# A nanobody against a DNA-binding response regulator

The starting design was a nanobody (VHH) modelled against helices and an adjoining loop of a DNA-binding response regulator from an Alphaproteobacteria bacterium. All structures here were predicted by computer, and all effects were computed at their interfaces rather than measured.

Target sequence: MNNKVKKMRVLIIDQFDICREGMKAILLQMDEGCEFLEADTIEDGAALAASLDLDLIIIDLDVPEIGSIGMLHKIETSGLKDNIVLFSTLEDYAVMHKAYRMGISAFIAERTKKEITISVFQIVLAGGKYFSPEVISGIPYFESQSSTSRFLVTTEEAPILSKRQFDVLRLLAEGKPNKVIARELNIATGTVKVHIAGILKSLKATNRTQAVSIANHINIL

Starting nanobody: QVKLEESGGGLVQAGGSLRLSCAASGSISSINFIGWFRQAPGKEREFVADILWSGDITYYADSVKGRFTIYRDNYKNTVYLQMNSLKPEDTAVYYCNAVVGVIILEYWGQGTQVTVSS

Numbering runs sequentially along each chain, without an antibody scheme. In the binder's CDR3, V102 and I104 formed backbone hydrogen bonds with target F131 and K129, while V99, I104 and E106 met target Y100. Binder D50, in CDR2, hydrogen-bonded to target H97 and formed a salt bridge with R101, which also lay against the nanobody's framework residues F37 and F47. Every mutation below was in the binder.

## CDR2 and its neighbouring loops

The first variant combined Y59P in CDR2 with I103L in CDR3. Y59 had rested on target H97, and I103 on target I123. The modelled interface deteriorated sharply, leaving no reliable pose. Proline may have distorted the backbone while removing an aromatic contact, though the leucine could also have contributed.

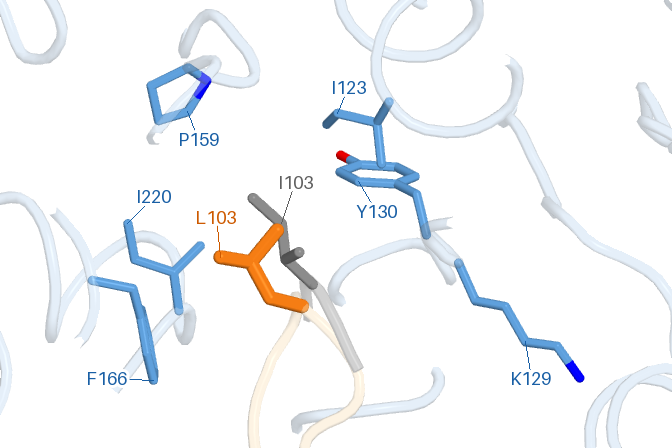
I103L overlaid on the earlier pose near target I123, K129 and Y130, with the old side chain gray, the new one orange and target residues blue. In every panel, a dashed line is a polar contact in that particular model; a bond that most other predictions lack is treated as absent in the text.

Next came N32Q in CDR1 and L52N in CDR2, replacing residues that touched target I136 and Y93, respectively. The predicted effect was positive, and this became the working design. In a shifted pose, Q32 hydrogen-bonded to the target's F131 backbone and, through its own backbone, to Y93. Binder N52 stayed against Y93, joined by I57. Glutamine's longer reach may have helped, but neither mutation was tested alone.

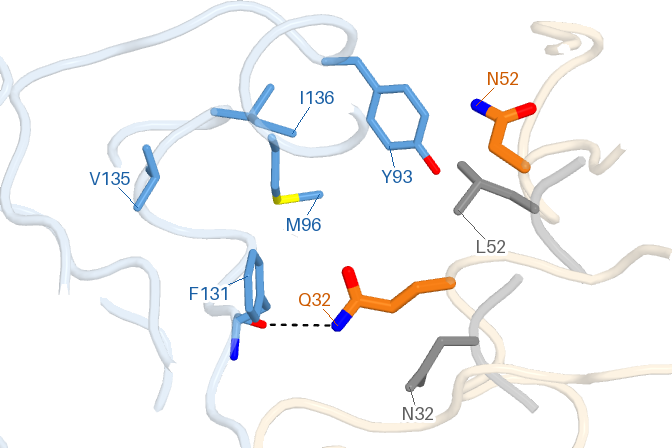
N32Q and L52N with target Y93, F131 and I136.

N52R changed that contact with target Y93 again, alongside L105V at a CDR3 position with no steady partner. The modelled interface improved, and both mutations were carried forward. The pose moved, with R52 against Y93 and V105 still lacking a regular contact. Arginine can lie along an aromatic ring, which might explain the gain, although an indirect effect of valine remained possible.

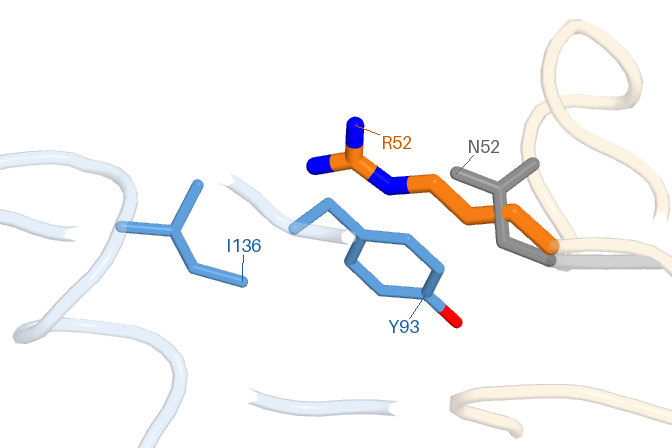
N52R near target Y93 and I136, with the old binder overlaid on the new pose.

S27N altered a CDR1 residue without a lasting contact, while D50N altered the partner of target H97 and R101. The predicted effect was strongly negative, and the nanobody could not be placed with confidence. Asparagine resembles aspartate in shape but has no charge, so loss of the salt bridge was the likeliest cause.

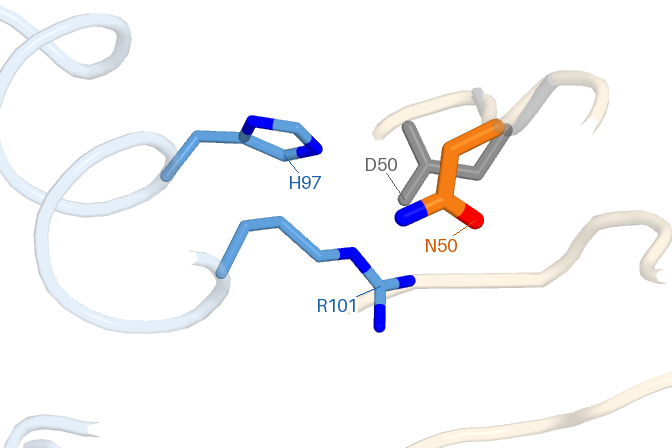
D50N overlaid on the earlier pose beside target H97 and R101.

## Around the target's F131 loop and Y93 helix

Q32F and I104F put aromatic rings beside the target loop. Q32 had bonded to the backbone of target F131, while I104 lay among target Y100, K129 and F131. The modelled interface deteriorated severely, and no dependable pose emerged. Phenylalanine cannot supply glutamine's side-chain hydrogen bond, and it may have been too bulky at position 104.

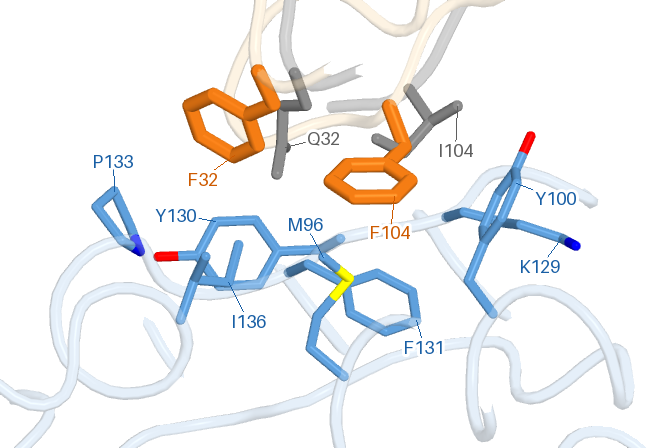
I104F and Q32F with target Y100, K129, F131 and I136.

In CDR2, R52Y was paired with Y59R. Both old residues touched target Y93, and Y59 also met H97. This exchange had a large negative predicted effect, with the binder's placement unresolved. The ring and the positive charge were apparently not interchangeable, perhaps because arginine at 59 would approach the like-charged target R101.

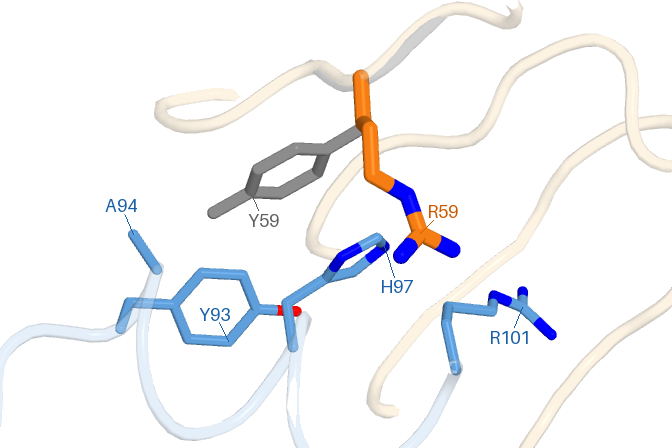
Y59R overlaid on the earlier pose near target Y93, H97 and R101.

I57G removed a CDR2 side chain from target Y93, and V102I enlarged one lying against target Y130, S132 and P133. The predicted effect was roughly neutral, so the working design stayed. G57 had no steady contact, while I102 kept Y130, P133 and the backbone bond to F131. As the pose shifted, binder Y59 gained target A94 and binder F33 lost target R101. Either I57 mattered little or the changes offset each other.

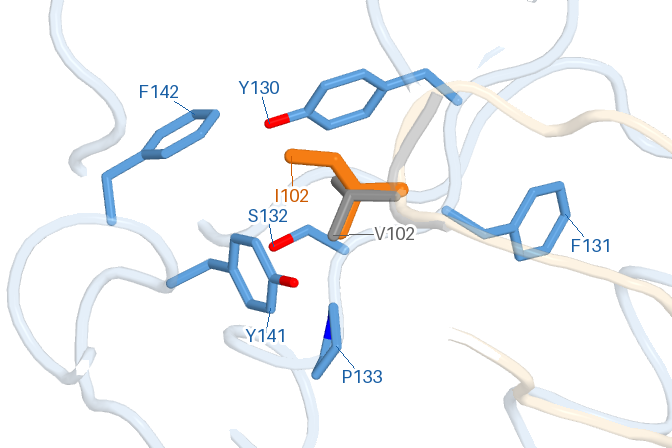
V102I near target Y130, F131 and P133, with the old binder overlaid on the new pose.

R52W and V99W introduced tryptophans where the binder met target Y93 and Y100, respectively. A steep deterioration of the modelled interface followed, without a convincing pose. The large, rigid rings may have crowded one or both sites.

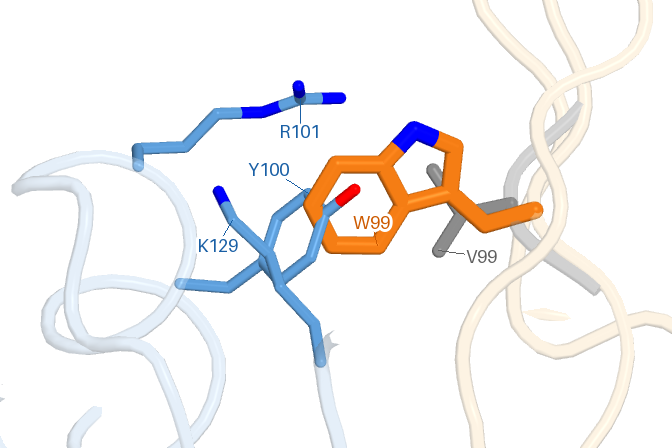
V99W overlaid on the earlier pose beside target Y100, R101 and K129.

## CDR1 and the adjoining surface

S29D added charge at a CDR1 position with no regular partner, and G101Y replaced a CDR3 glycine that only grazed target F131. The predicted effect was heavily negative, and no trustworthy placement was found. Lost contacts explained little here. CDR3 may have needed glycine's small size or backbone freedom.

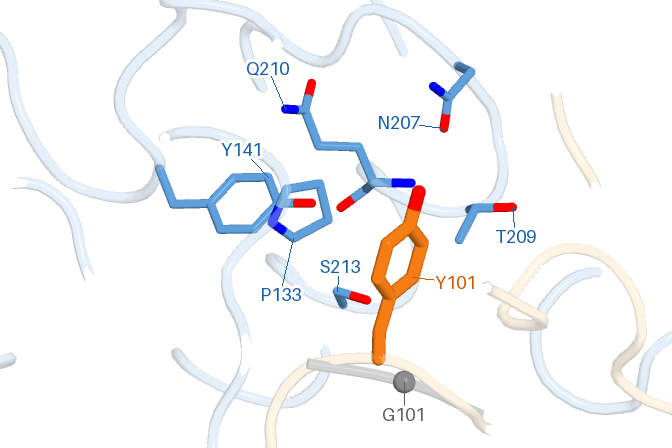
G101Y overlaid on the earlier pose near target P133, Y141 and Q210.

F33Y added a hydroxyl to the CDR1 ring lying among target Y93, H97, Y100 and R101, while Y59M replaced the ring on Y93 and H97. The modelled interface deteriorated greatly. In the altered pose, Y33 touched only H97 and bonded to its backbone, and M59 met target H97, K98 and R101. Both positions had left Y93, suggesting that the new hydrogen bond could not repay the lost aromatic packing.

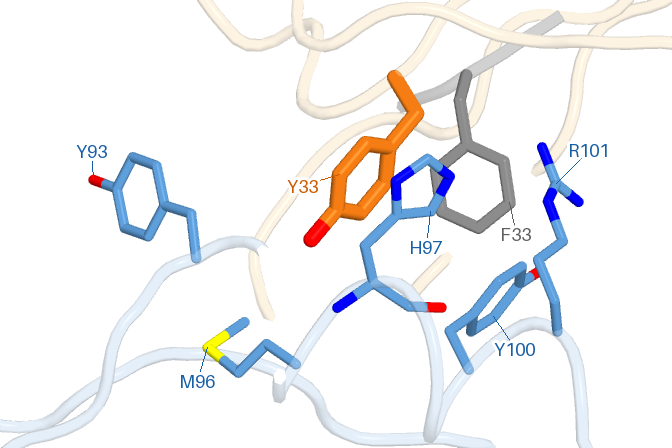
F33Y among target Y93, H97, Y100 and R101.

Q32I replaced the glutamine bonded to target F131, and V102F replaced the valine against target Y130, S132 and P133. The predicted effect was positive, and both entered the working design. With a shift in pose, I32 and F102 each reached target I136, and F102 retained P133 and the backbone bond to F131. Binder F33 also gained target M96. Covering this nonpolar patch plausibly outweighed the loss of glutamine's hydrogen bond.

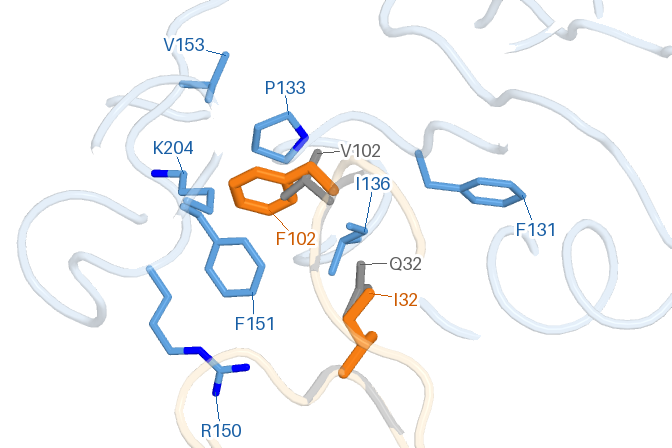
V102F and Q32I near target F131, P133 and I136, with the old binder overlaid on the new pose.

S29T in CDR1 and W53L in CDR2 changed residues that had no persistent target contact. The modelled interface deteriorated drastically, and the pose became uncertain. The contacts did not explain this, though tryptophan might have supported the binder's own loops.

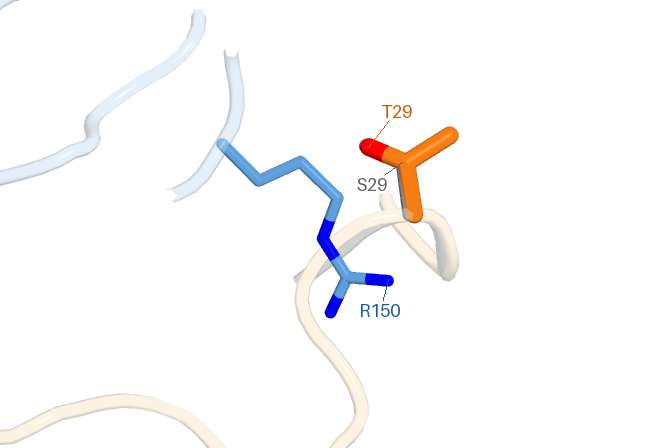
S29T overlaid on the earlier pose near target R150.

## The H97 face and surrounding positions

S27K placed lysine at a site lacking a steady partner, while Y59N removed the ring from target Y93 and H97. Here the predicted effect was negative. K27 found no lasting contact, and N59 touched and hydrogen-bonded to H97 but lost Y93. The shorter side chain probably could not span both.

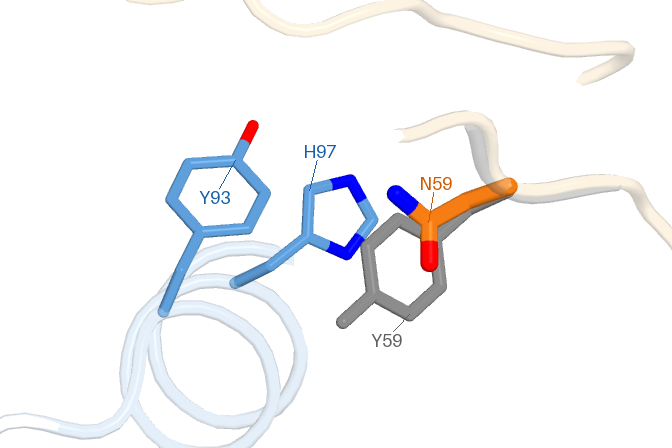
Y59N beside target Y93 and H97, with the old binder overlaid on the new pose.

Y59N was then combined with F102Y, changing the rings that met target Y93 and H97 on one side and P133 and I136 on the other. Relative to the working design, the modelled interface deteriorated. The pose shifted, Y102 kept phenylalanine's contacts, and N59 touched only H97. The repeated loss of Y93 pointed to Y59N, without clearing its companion mutations.

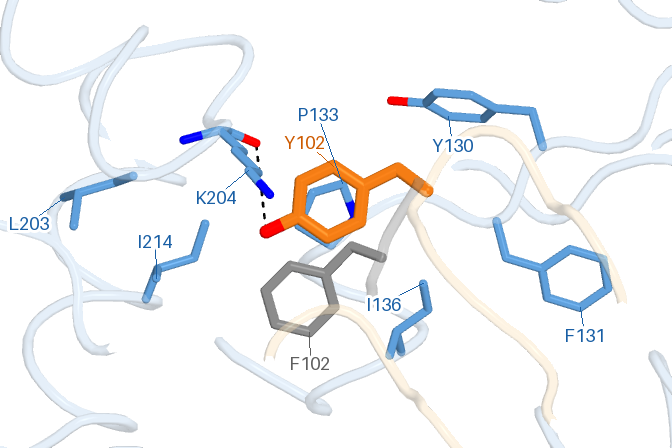
F102Y with target F131, P133 and I136.

F33N replaced the ring against target Y93, M96, Y100 and R101, and D50E lengthened the acid paired with H97 and R101. The predicted effect was very negative, with no well-defined pose. Glutamate kept the charge, so the likely causes were lost aromatic packing, a misplaced carboxylate, or both.

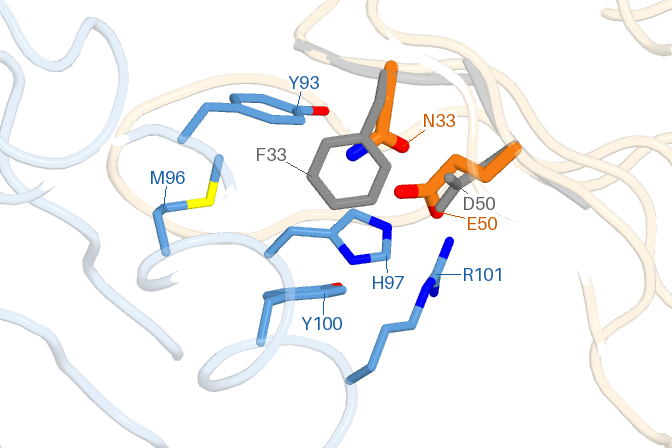
F33N and D50E overlaid on the earlier pose near target Y93, H97, Y100 and R101.

## The whole interface

The best design carried N32I, L52R, V102F and L105V relative to the start. Its modelled interface was greatly improved, although predicted with only moderate confidence.

Final nanobody: QVKLEESGGGLVQAGGSLRLSCAASGSISSIIFIGWFRQAPGKEREFVADIRWSGDITYYADSVKGRFTIYRDNYKNTVYLQMNSLKPEDTAVYYCNAVVGFIIVEYWGQGTQVTVSS

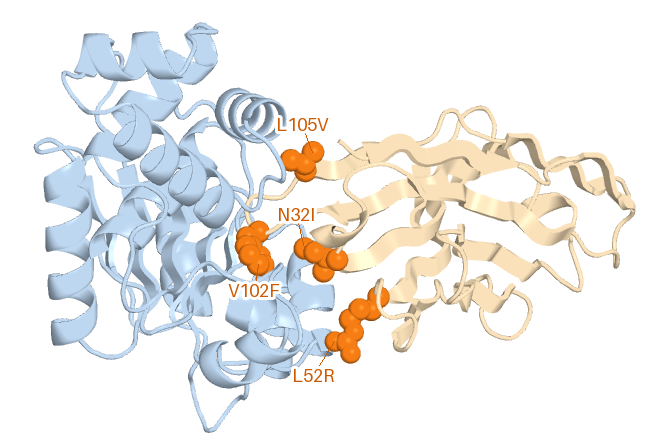
The final complex, with the target pale blue, the binder pale orange and side chains that differ from the start as orange spheres.

Because mutations came in pairs, preferences at single positions remain inferences. Along the target helix from Y93 to R101, the predictions favored aromatic packing from binder F33 and Y59, with D50 supplying a short acid for target H97 and R101. Binder R52 suited target Y93, while I57 appeared less essential.

Along the target loop, the favored designs kept backbone hydrogen bonds from binder positions 102 and 104 to F131 and K129. Hydrophobic side chains, as in binder I32 and F102, suited the target's P133 and I136 patch. Moderately sized aliphatic residues, binder V99 and I104, remained against target Y100.

The predictions disfavored variants that neutralized or lengthened binder D50, made position 33 more polar, removed the ring at 59, or put large aromatics at 99, 101 or 104. They also suggested caution with residues such as binder W53, which may matter without steadily touching the target.